The starting design was an antibody Fv modelled against a putative 2'-deoxynucleoside 5'-phosphate N-hydrolase 1 from Methanosarcinaceae.

Target sequence: MKVFFSGSIRGGRELLSVYQYLCTLIASLGHKVLSEHVADSELENIESLMTEQEIFARDMSLLEHSECLIAEVTIPSIGVGYEICSAVQRNMPVLCLYKAGSNVSAMIQGNPGVIVQQYSAMEDLKIILASFFQHVGQKYVDNG

Starting design: VH: EVTLKESGPALVKPTQTLTLTCTFSGFSLSDAESIVGWIRQPPGKALEWLANIVWHDIEFYNPSLKNRLTISKDTSKNQVVLTMTNMDPVDTATYYCARVKTNRLDVWGQGTMVTVSS VL: DIQMTQSPSSLSASVGDRVTITCLASEDIYGELAWYQQKPGKAPKLLIYAARVLQSGVPSRFSGSGSGTDYTLTISSLQPEDFATYYCQQGDYRSMTFGGGTKVEIK

Backbone model:
Amino acid sequence: MKVFFSGSIRGGRELLSVYQYLCTLIASLGHKVLSEHVADSELENIESLMTEQEIFARDMSLLEHSECLIAEVTIPSIGVGYEICSAVQRNMPVLCLYKAGSNVSAMIQGNPGVIVQQYSAMEDLKIILASFFQHVGQKYVDNG
Amino acid sequence: EVTLKESGPALVKPTQTLTLTCTFSGFSLSDAESIVGWIRQPPGKALEWLANIVWHDIEFYNPSLKNRLTISKDTSKNQVVLTMTNMDPVDTATYYCARVKTNRLDVWGQGTMVTVSS
Amino acid sequence: DIQMTQSPSSLSASVGDRVTITCLASEDIYGELAWYQQKPGKAPKLLIYAARVLQSGVPSRFSGSGSGTDYTLTISSLQPEDFATYYCQQGDYRSMTFGGGTKVEIK
């Protein structure tokens, strides 16, 4: 599947290594992350050459070409929230991941269009991702 | 400050297994962004990607060569090792290791020429 | 598997000329394109990544453009040190494909 990965950019980069791991896990399960720039350590340099309009247009185009959205939501981010909302409105499967002990918004926790999963260790993430893709794969087979 | 250097035999006989070592400095394979790849170039021909090794021992191979390739790492020695089985004269090439940053190869080794002949 | 068609395969140009090199992908690659310069007997050197972003230390006479399947490397004013072979590359750490190369020679 083509995946839009969403993670905090302007809300903070403390979880960059988690974003990189998630993108790698998604790839190892046979899926393609279209928004890999979110996990790129040079993202500031990439985006310093772009206008706000260009950044928005790029991210919305990648979302439009994606078949599902996977977000890491531990760090609050307006951009991540916008992308989640956009994906739900497009009837895309959405998975939101957060680190145990984090205070995640009711707008995510209470959203019936979103699968929400807590993780405590990095090892949990592979299991959660594999389960999500199995769920989405069953839905596509049933619709096809 | 980031450097990579390839080492291994310059001459290999057909059917033998090639083992190449990439020794690097200025970064660590213990980080999520630490990716090392192997690329080859036959004389006068285009570049061909072989394999990448990513954090947590996740490995990716060129599908056309997957059955012949094994990539591994030794984090304590800052080394990545490529093994290629059943060498043939068509595998004669310069072999490069490089640092991979997501979708680009930002630092390359100098390359090592491997000739496959009787 | 994504095929990359690079053109021209070679060209002759004079110092000061504007040089344009094209890569065509067999399908949409979403801007995941890098450009490399290679001089004889040397390893390739990264020039441009993400279709348009200059690598640190690369002169501003190099620029990249394109989207979808069509991508272009431009050298605005060719210098003596720019006579080399240029390669495009699509993909990421999962799978990478290079173009066939463009040799830029002095006229």
């Amino acid at each position: 599947m083509k995946v839009f990965f969403s993670g905090s950019i302007r809300g903070g980069r403390e979880l960059l290594s988690v974003y990189q791991y998630l993108c790698t896990l998604i790839a190892s399960l046979g899926h393609k992350v279209l928004s890999e720039h979110v996990a790129d350590s040079e993202l500031e340099n990439i985006e310093s050459l772009m206008t706000e309009q260009e950044i928005f247009a790029r991210d919305m185009s990648l979302l439009e070409h994606s078949e599902c959205l996977i977000a890491e939501v531990t760090i609050p981010s307006i951009g991540v929230g916008y992308e989640i909302c956009s994906a739900v409105q497009r009837n895309m499967p959405v998975l939101c991941l957060y680190k145990a002990g984090s205070n995640v918004s009711a707008m995510i926790q209470g959203n019936p269009g979103v699968i929400v999963q807590q993780y405590s260790a990095m090892e949990d993430l592979k299991i959660i991702l594999a389960s999500f893709f199995q769920h989405v794969g069953q839905k596509y087979v049933d619709n096809g | 400050e980031v450097t990579l250097k390839e080492s291994g035999p310059a001459l290999v006989k057909p059917t033998q297994t090639l083992t190449l070592t990439c020794t690097f400095s200025g970064f660590s394979l213990s980080d999520a962004e630490s990716i090392v790849g192997w690329i080859r170039q036959p004389p006068g021909k285009a570049l061909e990607w072989l394999a990448n090794i990513v954090w947590h021992d996740i490995e990716f191979y060129n599908p056309s060569l997957k059955n012949r390739l094994t990539i591994s790492k030794d984090t304590s020695k800052n080394q990545v090792v490529l093994t290629m089985t059943n060498m043939d004269p068509v595998d004669t090439a310069t072999y490069y290791c490089a640092r991979v940053k997501t979708n680009r190869l930002d630092v390359w080794g100098q390359g090592t020429m491997v000739t496959v002949s009787s | 598997d994504i095929q990359m068609t690079q053109s021209p395969s070679s060209l002759s140009a004079s110092v000061g000329d504007r040089v344009t090199i094209t890569c065509l992908a067999s399908e949409d690659i979403y801007g995941e394109l890098a450009w490399y310069q290679q001089k004889p007997g040397k390893a390739p050197k990264l020039l441009i990544y993400a279709a348009r972003v200059l690598q640190s230390g690369v002169p501003s006479r190099f620029s990249g453009s394109g989207s979808g399947t069509d991508y272009t490397l431009t050298i605005s004013s060719l210098q003596p040190e720019d006579f080399a072979t240029y390669y495009c590359q699509q993909g990421d750490y999962r799978s990478m494909t290079f173009g066939g190369g463009t040799k830029v020679e002095i006229k």

Residues are numbered sequentially along each chain, and those of the binder are called heavy or light. Heavy CDR-H2 and light CDR-L3 lay against the target helix bearing Y21, T24 and S28, while heavy CDR-H3 met an acidic stretch around target E36 and D40. Light CDR-L1 sat beside target K32 and L34, and light CDR-L2 covered target I46 and L49. All structures and binding changes described here came from a model's predictions, not from measurement. Each round made one swap in the working design, the best variant up to that point.

Round 1 made the swap heavy R104H in CDR-H3, where the arginine formed a salt bridge with target D40. The predicted interface was far worse than that of the working design. The variant could not be placed on the target with confidence, so its contacts were unknown. Histidine, being shorter and mostly uncharged, probably could not maintain the salt bridge.

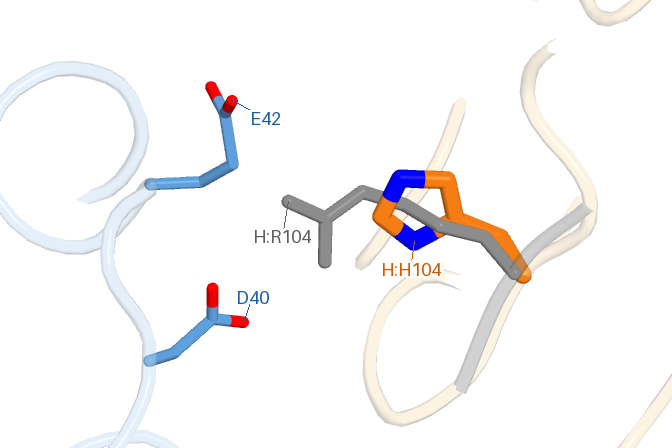
Heavy R104H beside target D40 and E42, with the old side chain in gray, the new one in orange and target residues in blue. Throughout, dashed lines are the polar contacts of just the one model drawn; a bond that most other predictions lack is treated as absent in the text.

Round 2 tested light E32Y in CDR-L1. The glutamate paired with target K32 but also lay near the like charge of target E36. Computed binding was judged far better, and the swap entered the working design. The tyrosine rested against target E36 and hydrogen-bonded to target H37 and the backbone of L34, E36 and H37. Nearby contacts shifted, with heavy N103 gaining a hydrogen bond to target E36 and light Y30 losing one to target K2. The new bonds and reduced repulsion may both have helped in this background.

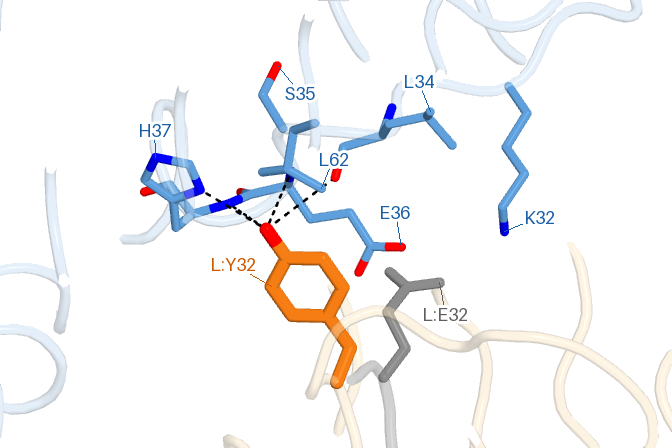
Light E32Y among target K32, L34, E36 and H37.

Round 3 tried heavy R104K, again replacing the partner of target D40. The swap was predicted to render the binder less potent at binding the target. The lysine paired with target E42 instead, and heavy K101 lost its links to target S41 and E42. Positive charge alone seemed insufficient, perhaps because engaging target D40 required the reach and forked tip of arginine.

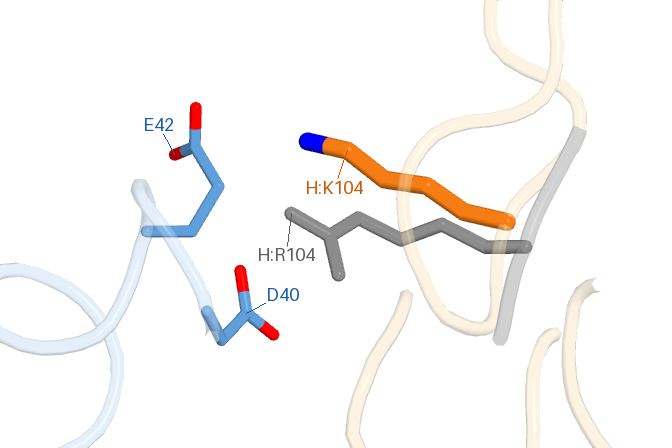
Heavy R104K near target D40 and E42.

Round 4 introduced light Y49N at a framework tyrosine that lay against target E42 and I46. In the model, this probably left the binder holding the target less tightly. The asparagine only grazed target I46, and light A50 lost its contact with the same residue. A small amide apparently could not replace the broad packing surface of the ring.

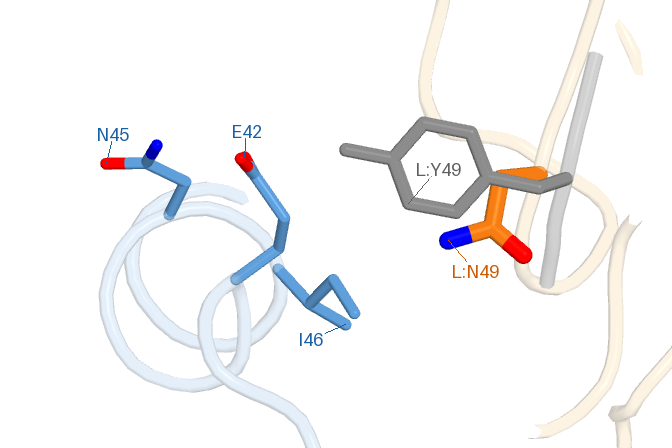
Light Y49N with target E42, N45 and I46.

Round 5 made heavy F60N in CDR-H2, where the phenylalanine covered target A27 and S28. The modelled interface was likely worse than that of the working design. The asparagine kept marginal contact with target S28, and light Y93 lost its hydrogen bonds to the backbone of target C23 and T24. The ring may therefore have both covered the helix and helped position light CDR-L3.

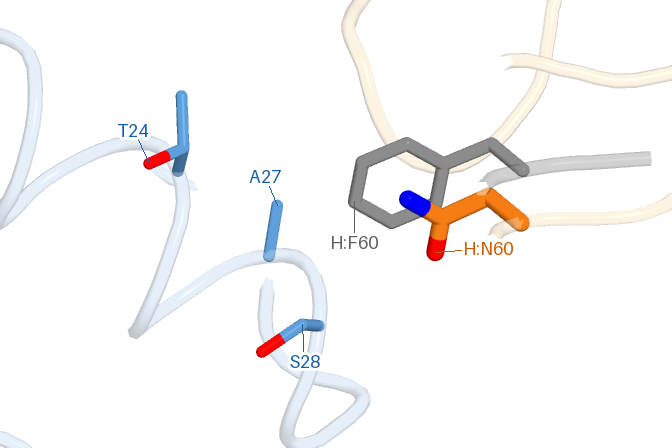
Heavy F60N facing target T24, A27 and S28.

Round 6 tested light R52M in CDR-L2. The arginine lay along target L49, hydrogen-bonded to its backbone and formed a salt bridge with target E54. Against the working design, the variant's predicted binding was judged worse. Methionine preserved the packing on target L49 but neither polar interaction, which plausibly accounted for the decline. Heavy K101 also lost its links to target S41 and E42.

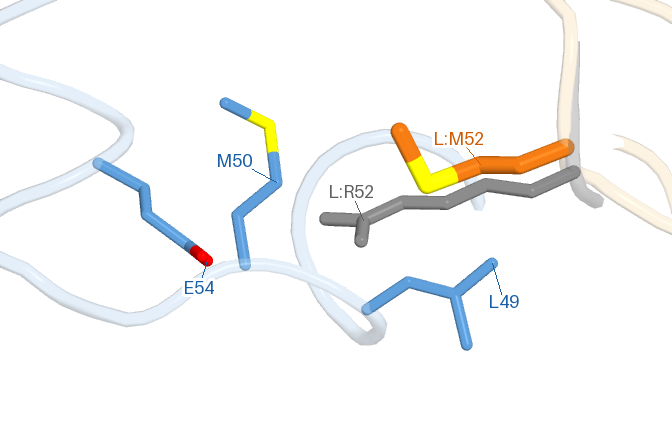
Light R52M beside target L49, M50 and E54.

Round 7 made light Y30A, removing a CDR-L1 ring that touched target L34, L62 and H65. The swap rendered the binder neither clearly more nor less potent in predicted binding. The alanine merely brushed target L62, and light Y32 lost hydrogen bonds to the backbone of target L34 and H37. The contacts did not explain why these losses cost so little.

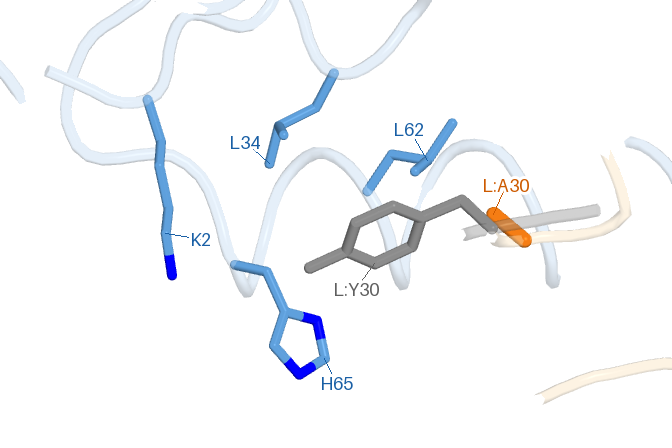
Light Y30A with target K2, L34, L62 and H65.

Round 8 tried light R52L at the arginine that engaged target L49 and E54. This was expected to leave the binder holding the target far less tightly. Leucine made neither polar interaction and scarcely reached target L49, while light Y30 lost contact with target L34. Its shorter, branched side chain may have been unable to keep the packing that methionine had retained.

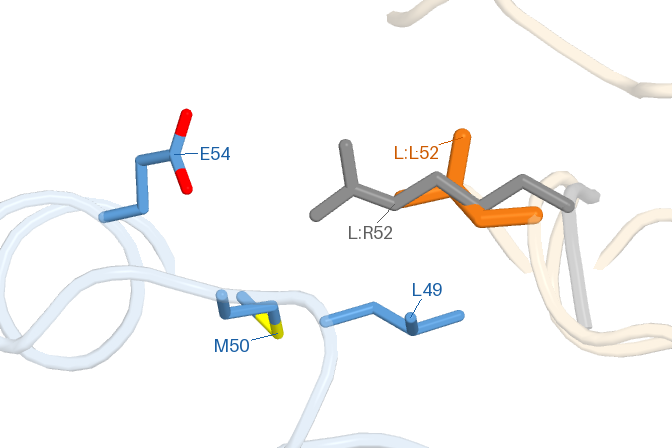
Light R52L near target L49, M50 and E54.

Round 9 introduced light V53A in CDR-L2, where the valine sat against target N45, I46 and L49. The predicted interface was about equal to that of the working design, which kept its valine. The alanine still touched target I46, and both light Y49 and the backbone of light L54 gained hydrogen bonds to target N45. These may have offset the lost packing.

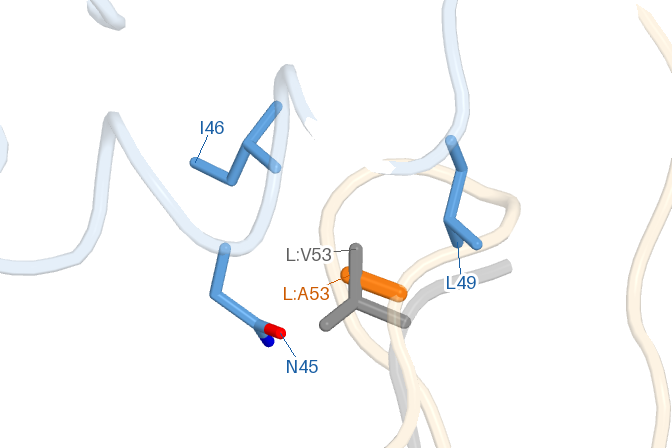
Light V53A facing target N45, I46 and L49.

Round 10 made light Y49P, replacing the framework ring that contacted target E42 and I46. Computed binding was judged far worse than that of the working design. Proline made no lasting contact with the target. As with asparagine, light A50 came away from target I46 and light R52 lost its bond to the backbone of target L49. Besides removing the ring, proline may have distorted the strand leading into CDR-L2.

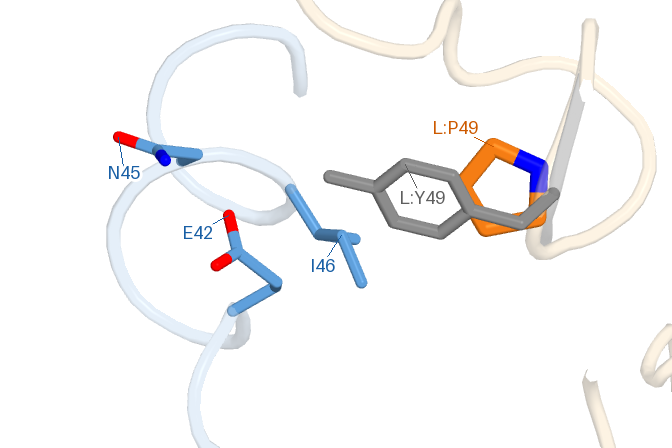
Light Y49P with target E42, N45 and I46.

Round 11 tested heavy E33G in CDR-H1, where the glutamate made a backbone hydrogen bond with target Q20. The swap was predicted to make the binder more potent at binding, and it was carried forward. The glycine hardly touched target Q20, but heavy W55 left target M122 and settled on target Q20 and T24, while heavy H56 gained a hydrogen bond to target T24. The benefit seemed indirect, with a smaller, more flexible residue letting CDR-H2 fit the helix more closely.

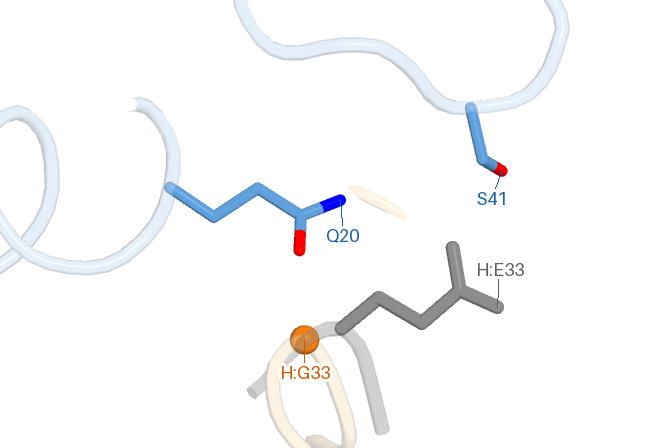
Heavy E33G near target Q20 and S41.

Round 12 tried light Y32I. The tyrosine at this stage lay against target E36 and hydrogen-bonded to target H37 and the backbone of E36 and H37. By prediction, the swap left the binder holding the target far less tightly. Isoleucine made only glancing contact with target L34 and E36. A branched hydrocarbon, unable to form side-chain hydrogen bonds, was probably a poor match for this polar site.

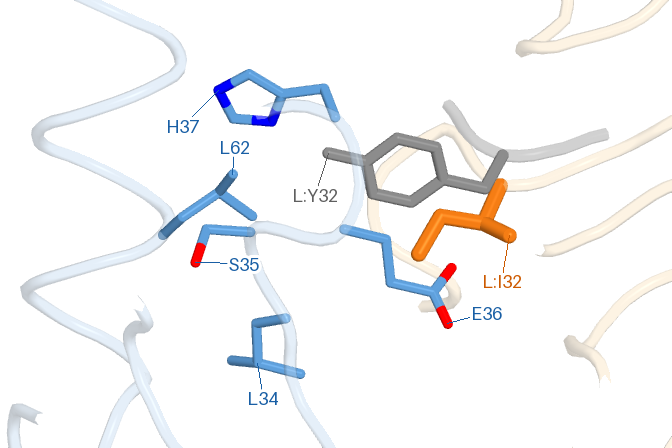
Light Y32I among target L34, E36 and H37.

Round 13 made light R52F. The arginine still touched target L49 and bonded to its backbone, but no longer paired with target E54. The modelled interface was likely on a par with that of the working design, and the arginine stayed. Phenylalanine lay across target L49 and M50, and this wider nonpolar contact may have repaid the lost hydrogen bond. Unlike methionine and leucine, however, it was tried when there was no salt bridge to lose.

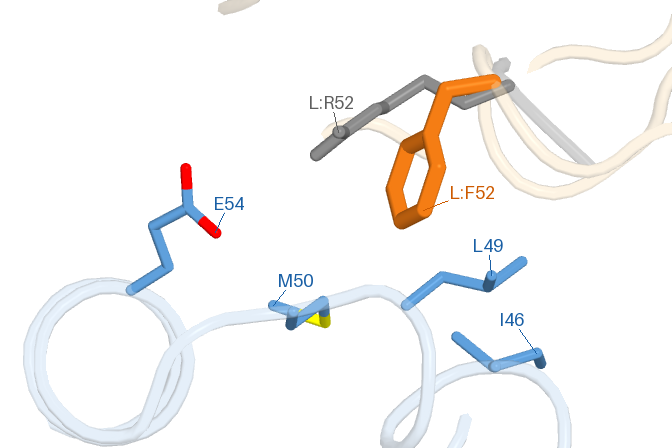
Light R52F beside target I46, L49, M50 and E54.

Round 14 introduced light R94S in CDR-L3, where the arginine rested on target A27. The variant's predicted binding was judged better, and it became the working design. Serine only skimmed target A27 and nothing else changed, so the contacts offered no clear explanation. The arginine had been near target K32 in the starting design, which made relief of charge repulsion one possibility.

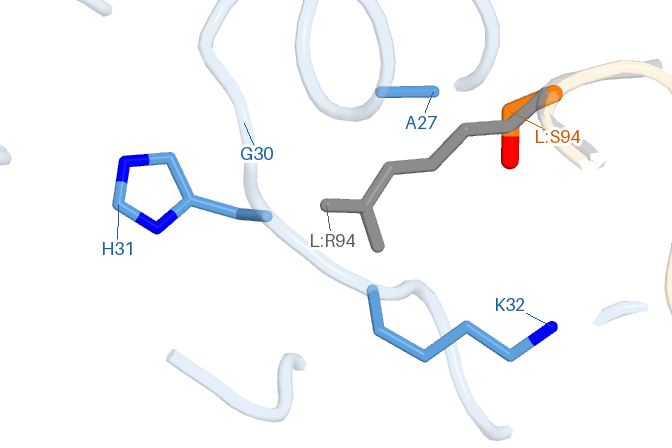
Light R94S with target A27, G30, H31 and K32.

Round 15 tested light Y32E, restoring the starting residue. The tyrosine now lay against target E36 and bonded to target H37 and the backbone of L34 and E36. The swap left predicted binding potency essentially unchanged, and the tyrosine was retained. The glutamate again paired with target K32 close to target E36, which gained a hydrogen bond from light Y93 and lost one from heavy N103. Light Y93 may have compensated, and the contrast with round 2 suggested that the tyrosine's advantage depended on the surrounding sequence.

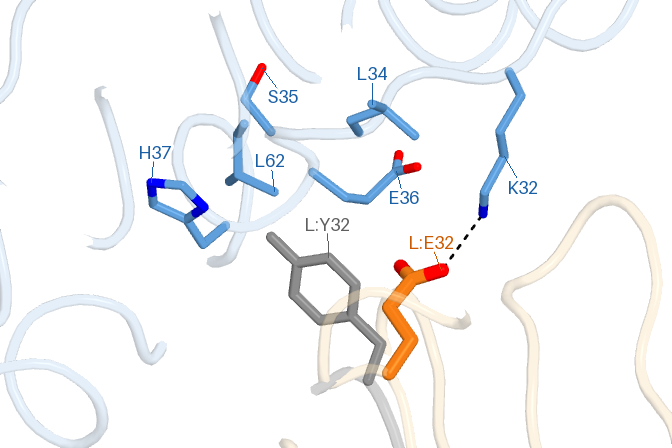
Light Y32E among target K32, L34, E36 and H37.

Round 16 made heavy K101S in CDR-H3, where the lysine hydrogen-bonded to target S41 and formed a salt bridge with target E42. In the model, the binder probably held the target just as tightly, and the swap was not adopted. Serine barely reached target S41, while light D92 gained contact with target E36. The lysine's interactions may have been worth little overall, as is common where water competes for charged groups.

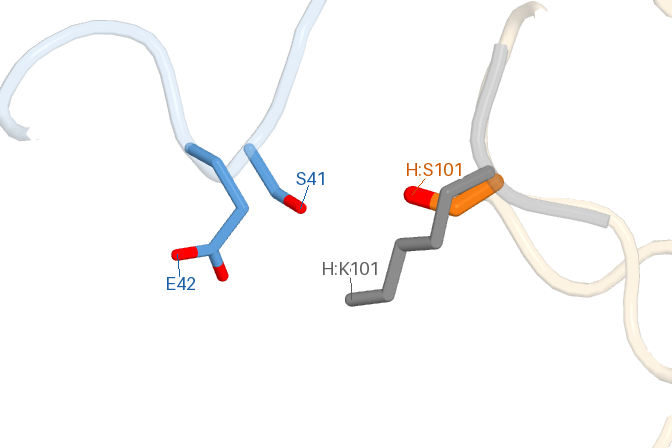
Heavy K101S near target S41 and E42.

The best design overall was that of round 14, which combined light E32Y, heavy E33G and light R94S. It was predicted to bind far better than the starting design, and its interface was modelled with confidence.

Final design: VH: EVTLKESGPALVKPTQTLTLTCTFSGFSLSDAGSIVGWIRQPPGKALEWLANIVWHDIEFYNPSLKNRLTISKDTSKNQVVLTMTNMDPVDTATYYCARVKTNRLDVWGQGTMVTVSS VL: DIQMTQSPSSLSASVGDRVTITCLASEDIYGYLAWYQQKPGKAPKLLIYAARVLQSGVPSRFSGSGSGTDYTLTISSLQPEDFATYYCQQGDYSSMTFGGGTKVEIK

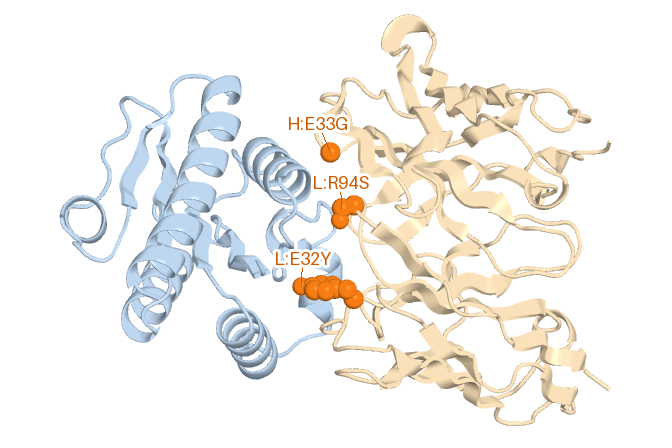
The final complex, with the target in pale blue, the binder in pale orange and side chains that differ from the start as orange spheres.

Taken together, the predictions favored an arginine at heavy 104 to pair with target D40, an aromatic ring at light 49 against target I46, and another at heavy 60 over target A27 and S28. Light 52 was best served by arginine or, in the later background, phenylalanine, both able to cover target L49. Light 32 called for a side chain capable of polar interactions, with tyrosine preferred at first and glutamate comparable later. Small residues were favored at heavy 33 and light 94, near the target helix held by heavy W55, H56 and I58 and light Y93, whose own contributions were not tested.

The predictions disfavored histidine or lysine at heavy 104, asparagine at heavy 60, asparagine or proline at light 49, methionine or leucine at light 52, and isoleucine at light 32. Light Y30, light V53 and heavy K101 could each be shortened with little predicted effect, so a visible contact was not enough to show that a residue carried the interface.